# Reading nanobody edits against a Bacteroidales N-acetyltransferase

The target is an N-acetyltransferase from Bacteroidales: MAEKEYKDSASRDGYIITLYTDNSSKIERLFIQRDTRKELEKIWRENSNGEPIPPTCSNTQYLGKKILDTFCNGERKGVIGDYEITREPNNSISLIRTYGKGNGMQGLRECAAHFGFEIDPKWNNRQIAPNLIKFIHKLDKADKDAKE

The starting nanobody, numbered sequentially like the target, is: QVQLVESGGGLVQAGGSLRLSCAVSGRTSSIDFVGWFRQAPGKEREFVATIDRSGSLILYADSVKGRFTISRDTAKNMVFLQMNSLKIEDTALYYCAVPRRISLRALRDEEGYGYWGQGTQVTVSS

This is the structural model for those sequences.
Amino acid sequence: MAEKEYKDSASRDGYIITLYTDNSSKIERLFIQRDTRKELEKIWRENSNGEPIPPTCSNTQYLGKKILDTFCNGERKGVIGDYEITREPNNSISLIRTYGKGNGMQGLRECAAHFGFEIDPKWNNRQIAPNLIKFIHKLDKADKDAKE
Amino acid sequence: QVQLVESGGGLVQAGGSLRLSCAVSGRTSSIDFVGWFRQAPGKEREFVATIDRSGSLILYADSVKGRFTISRDTAKNMVFLQMNSLKIEDTALYYCAVPRRISLRALRDEEGYGYWGQGTQVTVSS
Repeated sequence: MAEKEYKDSASRDGYIITLYTDNSSKIERLFIQRDTRKELEKIWRENSNGEPIPPTCSNTQYLGKKILDTFCNGERKGVIGDYEITREPNNSISLIRTYGKGNGMQGLRECAAHFGFEIDPKWNNRQIAPNLIKFIHKLDKADKDAKE
Repeated sequence: QVQLVESGGGLVQAGGSLRLSCAVSGRTSSIDFVGWFRQAPGKEREFVATIDRSGSLILYADSVKGRFTISRDTAKNMVFLQMNSLKIEDTALYYCAVPRRISLRALRDEEGYGYWGQGTQVTVSS
């Protein structure tokens, strides 16, 4: 697929929102440590057919490894749905979600909720993304102004 | 039009430290990421690190994690690369760059970047 040209973007707290010149959008998230564990637990629940999280998976590193071993053939990098899970050389777990087709609205709603941005319930994702980008830019400007 | 000027390169002994600077000027109002790349003699240019506008999203190449730190001074429109525990393999021409494509994959790929500085040489000796 040919790469689209973007006309605007914002990133904050691991979220990246990209607005393209055709007014479509893309949303991705790099999960931070505490949120990483929570999201790995969700991935386990959704893929394990009701099996509980093993008690040996007491931390994020162990659970991430267990998910890769169980669902990704023991590879150090695996893809499950929209997620990419990487076991880094230092054994930390990197978790990225690229919200795929049909999940873009979910991603924008999750991002909005994270930042306390109120979405007009009548908006579609083409209306949400530009306004959320502007809101995140305002948050970044407020942080910059507070440091002065 | 975006201009990028690197500085701070030089000769340093292995195990030492060096801090690179990138001054960003021109149409900077929409710049959400600044990245560092490096090119060793006879090799392709490779990703080193990138930082977003707020400093909340930072990506590193595996080869530099724990040794290099990227940071940003929003008041001065500057991006920095602190390089510690330098190895002979870190010898390269270091570039800062601004992307033309925004995604987590494109931010690690030189083809995702459209605006480049001229580079600053870092040479690590034994």

All structures and outcomes here are computed predictions, and none has been measured in an experiment.

## 1. What does S54P/L57A do in CDR2?

This variant is predicted to impair binding greatly, so the starting design remains the current lead. Binder Ser54 only grazes the target, while Leu57 packs against target Gly14 and Ile16. The variant has no reliable pose, perhaps because alanine gives up that packing or proline constrains the loop.

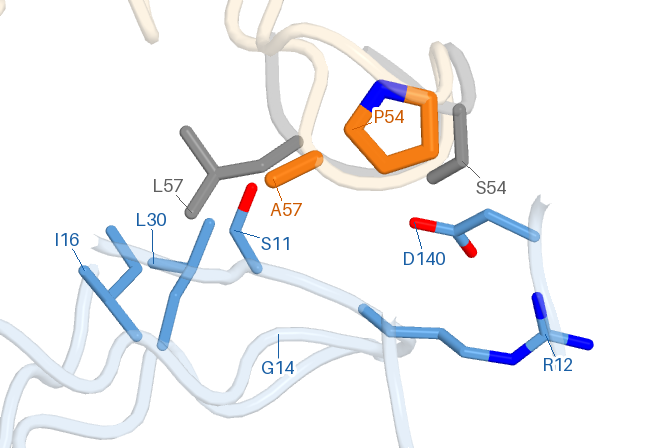
S54P/L57A near target Ser11, Gly14, Ile16 and Asp140, with old side chains gray, new ones orange and target residues blue. Only one of the repeated predictions is pictured each time, with dashes for its possible hydrogen bonds; the text counts only contacts that most of the models share.

## 2. How does CDR3 respond to P99A/I102Y/L104V?

The edits are predicted to impair binding severely and are dropped. Binder Pro99 is peripheral, but Ile102 and Leu104 pack on the target's strands and make backbone hydrogen bonds to its Thr18 and Glu28. No dependable pose emerges; a bulkier tyrosine or shorter valine could upset that fit.

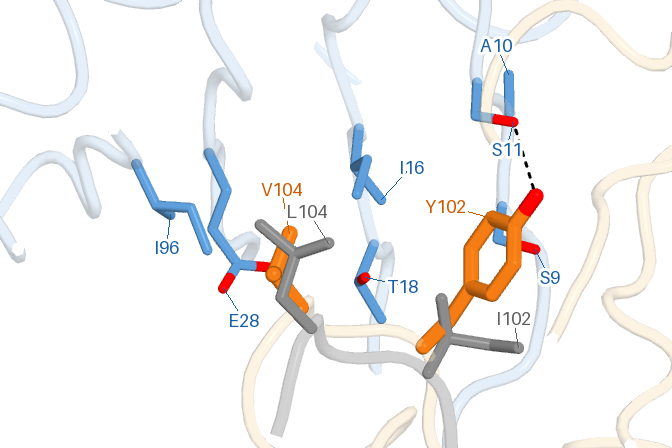
I102Y and L104V near target Ser9, Ile16, Thr18, Glu28 and Ile96.

## 3. What happens with S54T/R101E/S103T?

This variant is predicted to improve binding greatly and becomes the current lead. In CDR3, position 101 trades a salt bridge with target Glu3 for a hydrogen bond and packing with Tyr20. Binder Thr54 and Thr103 pack on target Asp140 and Lys26, respectively, which the serines only brushed, plausibly helped by threonine's extra methyl group.

Binder Asp32 also escapes the like charge of target Asp8, though it stops packing on Ser9, and binder Phe33 loosens from Ile16. No single edit can be credited.

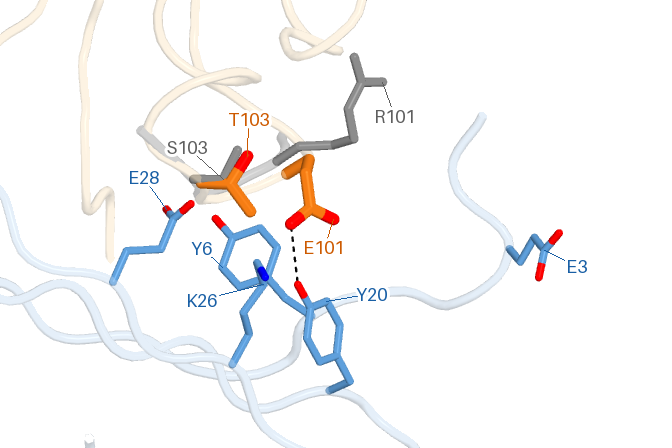
R101E and S103T near target Glu3, Tyr20, Lys26 and Glu28.

## 4. Is there room for F33Y/R100P?

The pair is predicted to impair binding sharply and is set aside. Binder Phe33 in CDR1 only skims target Ser11 and Ile16, as Arg100 in CDR3 does Tyr6. Such light contacts do not explain why the pose becomes uncertain, though proline may distort CDR3.

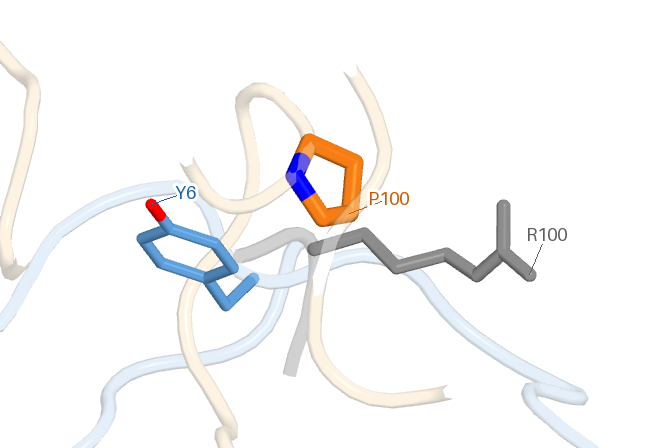
R100P near target Tyr6, with the variant laid onto the earlier design's pose.

## 5. What comes of S56I/L59I in CDR2?

These edits are predicted to impair binding heavily, leaving the current lead in place. Binder Ser56 lies lightly against target Ser11, Arg12 and Asp13, and Leu59 just reaches Leu30. The variant finds no convincing pose. A branched hydrophobic group may sit poorly beside that polar stretch.

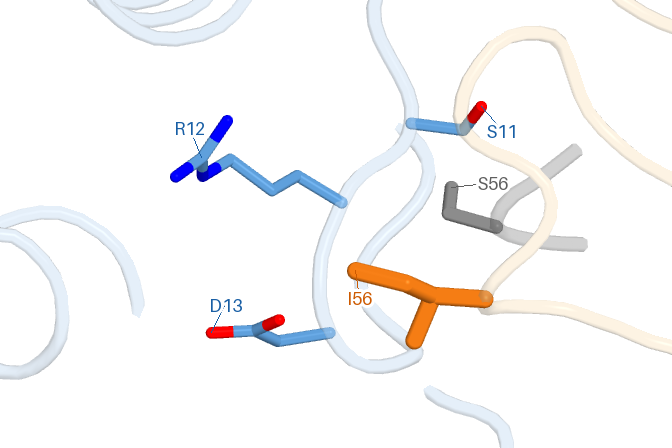
S56I near target Ser11, Arg12 and Asp13.

## 6. How does D32S/I102L/L107P fare?

It is predicted to impair binding greatly and is not kept. Binder Asp32 hydrogen-bonds to target Ser9, Ile102 packs on Tyr6, Ser9 and Thr18, and Leu107 grazes Ile16. With no reliable pose afterward, the cause is open: leucine branches differently from isoleucine, and proline could bend CDR3.

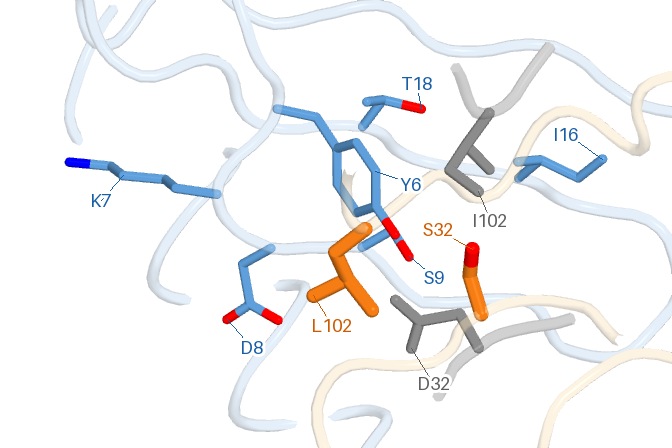
I102L and D32S near target Tyr6, Ser9 and Thr18, with the variant laid onto the earlier design's pose.

## 7. What follows from E101V/L107A in CDR3?

The variant is predicted to impair binding severely, so the current lead stands. Valine cannot reproduce binder Glu101's side-chain hydrogen bonding with target Tyr20, and alanine shortens Leu107, which is only lightly in touch with Ile16. Either might account for the lack of a settled pose.

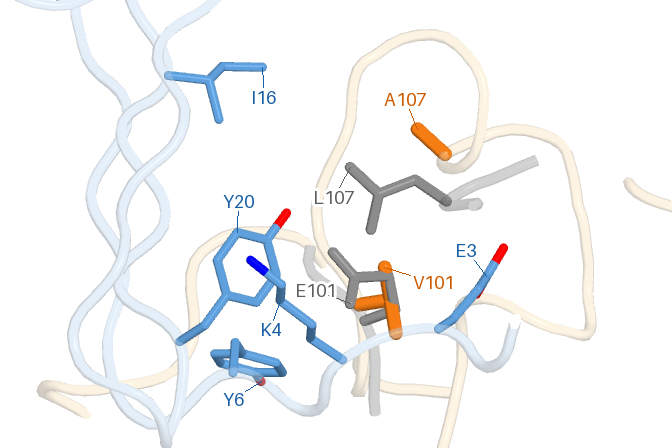
E101V/L107A near target Tyr6, Ile16 and Tyr20.

## 8. What is the effect of D32G/F33Y/D52S?

The trio is predicted to impair binding sharply and is discarded. Binder Asp32 in CDR1 and Asp52 in CDR2 hydrogen-bond to target Ser9 and Ser11, respectively, while Phe33 makes little contact. Removing both carboxylates may loosen the hold on that strand, although the pose is too uncertain to tell.

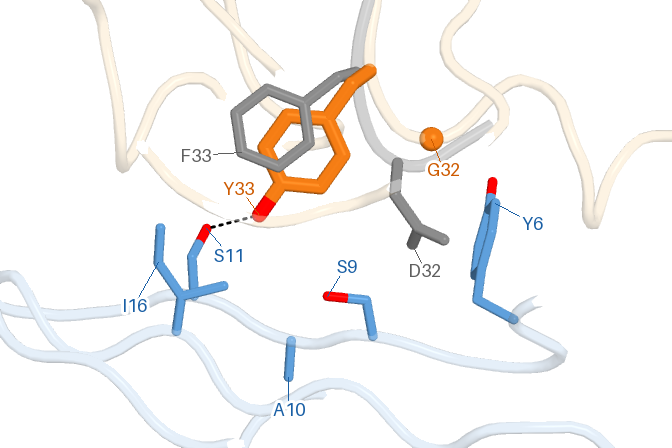
F33Y and D32G near target Tyr6, Ser9, Ser11 and Ile16.

## 9. How does the nanobody take R53E/L107N?

This pair is predicted to impair binding heavily and goes no further. Binder Arg53 in CDR2 hydrogen-bonds to His137 on a target helix. Glutamate is shorter and oppositely charged, while asparagine at 107 puts a polar group near target Ile16. Both may be mismatches, and no credible pose results.

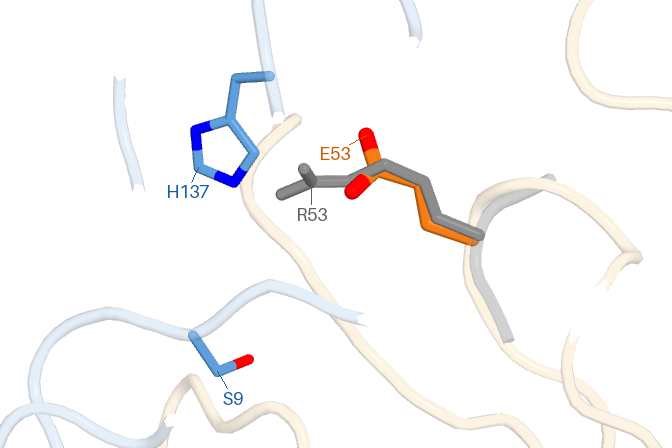
R53E near target Ser9 and His137, with the variant laid onto the earlier design's pose.

## 10. Where does L57F/L59I/P99L take the design?

It is predicted to impair binding greatly, and the current lead is retained. Binder Phe57 adds target Ser11 and Gly14 to leucine's packing on Ile16 and Leu30, Ile59 settles against Leu30, and Leu99 loses proline's faint contact with Tyr6.

CDR3 gains contacts with target Glu28, Arg29 and Glu84, but loses Glu101's hydrogen bond to Tyr20, Ile102's packing on Thr18 and Thr103's on Lys26. Those losses may outweigh the additions.

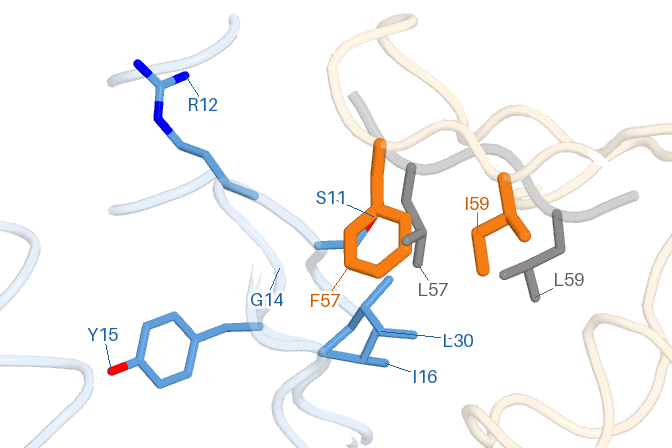
L57F and L59I near target Ser11, Gly14, Ile16 and Leu30.

## 11. What does D32N/L104F change?

This variant is predicted to improve binding and takes over as the current lead. Binder Phe104 keeps leucine's packing on target Ile16, Glu28, Leu30 and Ile96 and its backbone hydrogen bond to Glu28, while also reaching Arg29. The ring plausibly covers this partly hydrophobic patch more fully. Position 32 switches its hydrogen bond from target Ser9 to Ser11.

Elsewhere, binder Phe33 packs on Ile16, Thr103 packs on Glu28 and Arg108 forms a salt bridge with Glu84, while Arg53 loses its bond to His137. The two edits' contributions cannot be separated.

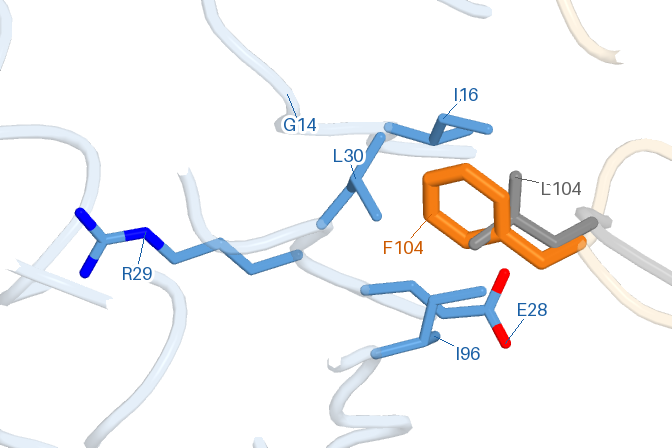
L104F near target Ile16, Glu28, Arg29, Leu30 and Ile96.

## 12. What should we expect from N32P/E111D?

The pair is predicted to improve binding and is carried forward as the current lead. Binder Pro32 exchanges asparagine's hydrogen bond to target Ser11 for packing on Tyr6 and Ser9, while Phe33 eases off Ile16. Proline may suit the aromatic neighbor and steady CDR1. Position 111 in CDR3 has no lasting target contact in either form, though an indirect effect is possible.

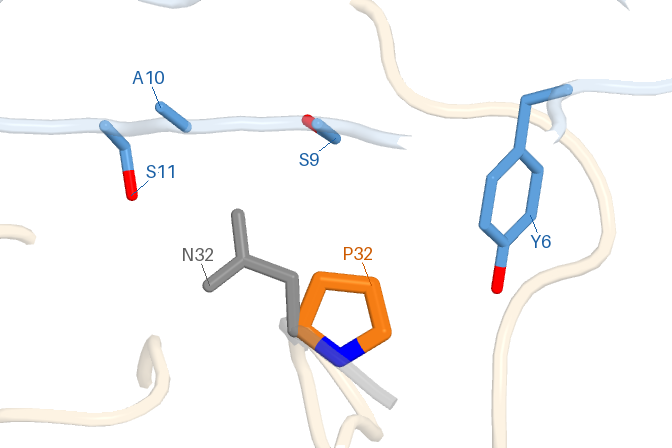
N32P near target Tyr6, Ser9 and Ser11.

## 13. How does T54S/I102A play out?

It is predicted to impair binding severely and is left behind. Binder Ser54 only brushes target Asp140, and Ala102 gives up isoleucine's packing on Tyr6, Ser9 and Thr18 along with its backbone hydrogen bond. The pose shifts: binder Arg27 and Ser30 pick up target Glu5 and Tyr6, but Pro32 loses Tyr6 and Leu57 loses Ile16. The larger side chains probably help seat the nanobody.

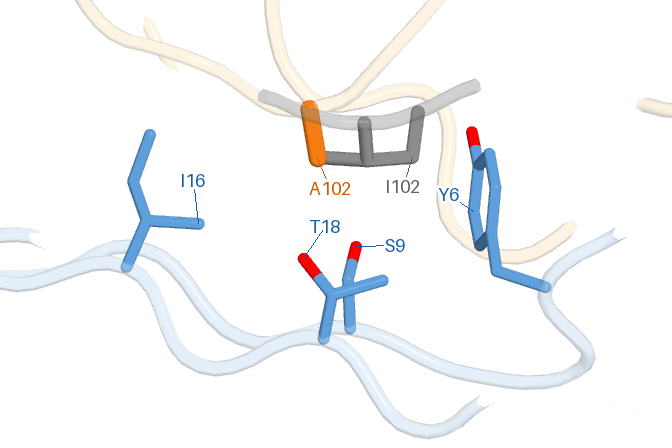
I102A near target Tyr6, Ser9, Ile16 and Thr18.

## 14. What does R100K/T103V mean for CDR3?

The variant is predicted to impair binding greatly, so the current lead is unchanged. Binder Lys100 grazes target Tyr6 as arginine does, and Val103 packs on Lys26 and Glu28 as threonine does. The contacts leave this result unexplained, although threonine's hydroxyl may suit those charged neighbors better than a methyl group.

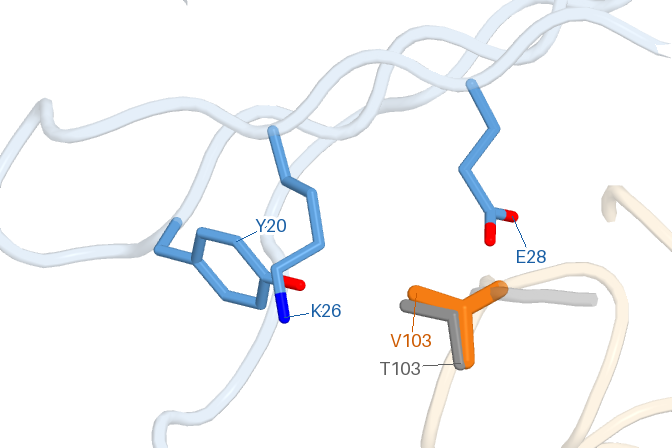
T103V near target Tyr20, Lys26 and Glu28.

## 15. How does CDR2 handle T54I/L57S?

These edits are predicted to impair binding sharply and are not adopted. Binder Thr54 packs on target Asp140, and Leu57 on Ile16. The variant, which lacks a trustworthy pose, may mismatch both sites by putting a hydrocarbon beside the acid and a small polar group beside the hydrophobic residue.

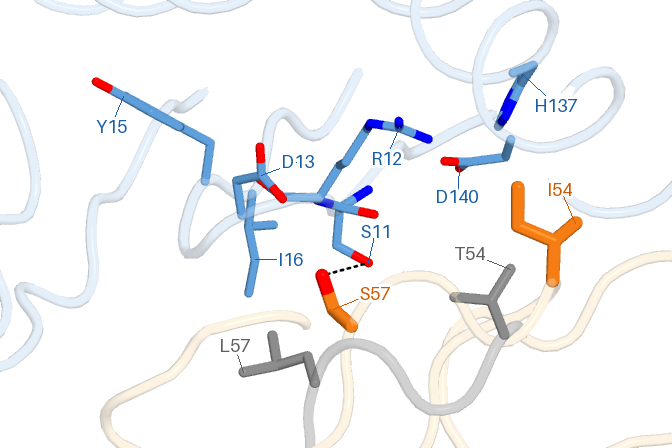
L57S and T54I near target Ile16, His137 and Asp140.

## 16. What results from T54I/T103E?

This pair is predicted to impair binding heavily, and the current lead stays. Binder Thr54 again loses its hydroxyl near target Asp140. Thr103 packs on target Lys26 and Glu28, so a glutamate there might be repelled by one even if attracted to the other. No stable pose is available to check this.

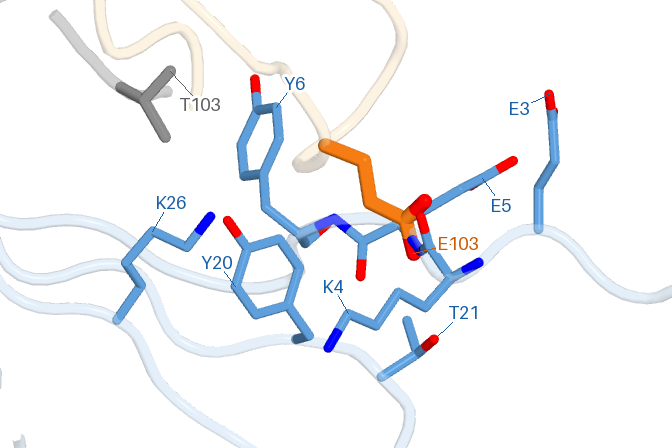
T103E near target Tyr20 and Lys26, with the variant laid onto the earlier design's pose.

## 17. What is the outcome of L57A/R108I?

The variant is predicted to impair binding greatly and is not taken up. Binder Ala57 loses leucine's packing on target Ile16 and merely skims Ser11. Ile108 sheds arginine's like-charge encounter with target Lys77, but also its salt bridge with Glu84. The pose shifts, and the binder's framework residues Asp62 and Lys65 leave target Glu88 and Pro89, suggesting that the lost contacts help orient the nanobody.

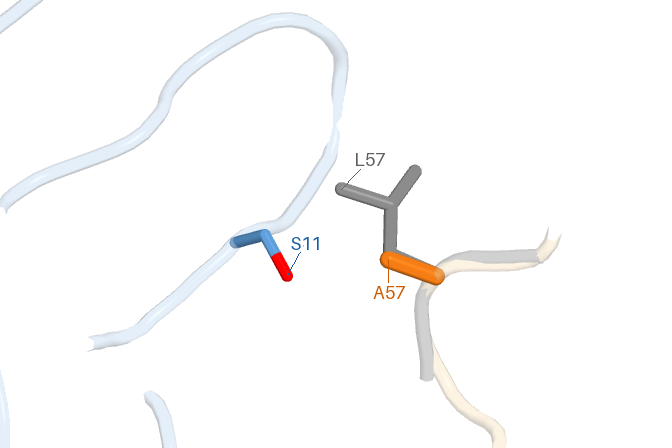
L57A near target Ser11, with the old binder laid onto the new pose.

## What the predictions favor

The best design is variant 12, which carries D32P/S54T/R101E/S103T/L104F/E111D. It has a confidently modelled interface and is predicted to improve binding greatly over the start.

Its sequence is: QVQLVESGGGLVQAGGSLRLSCAVSGRTSSIPFVGWFRQAPGKEREFVATIDRTGSLILYADSVKGRFTISRDTAKNMVFLQMNSLKIEDTALYYCAVPREITFRALRDEDGYGYWGQGTQVTVSS

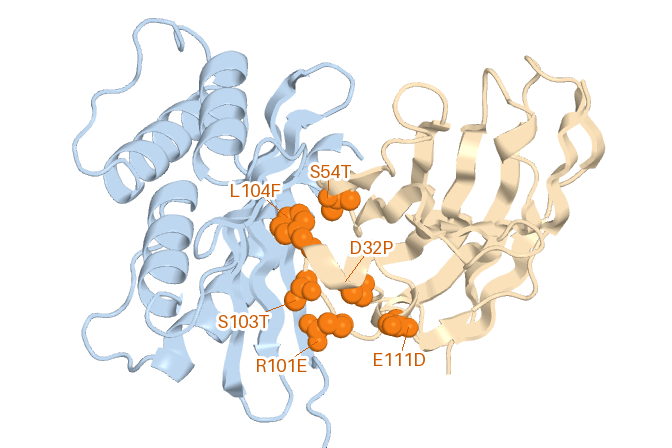
The whole final complex, with the target pale blue, the binder pale orange and side chains that differ from the start as orange spheres.

The predictions favor a CDR3 that lies against the target's strands, with backbone hydrogen bonds to Thr18 and Glu28. Binder position 102 suits isoleucine against Tyr6, Ser9 and Thr18, and 104 suits a large hydrophobic ring over Ile16, Leu30 and Ile96. Polar partners complete the loop: Glu101 for target Tyr20, Thr103 for Lys26 and Glu28, and Arg108 for Glu84.

Around this core, the models favor binder Pro32 against target Tyr6, Leu57 against Ile16 and Thr54 beside Asp140. Binder Asp52 and Arg53 hydrogen-bond to target Ser11 and the backbone of Ser9, and framework Lys65 pairs with Glu88.

The predictions argue against shrinking binder positions 57, 102 or 104, replacing the threonines at 54 and 103 with purely hydrophobic residues, or assuming that extra contacts or conservative swaps are harmless. Because every variant combines edits, these preferences for single positions remain inferences.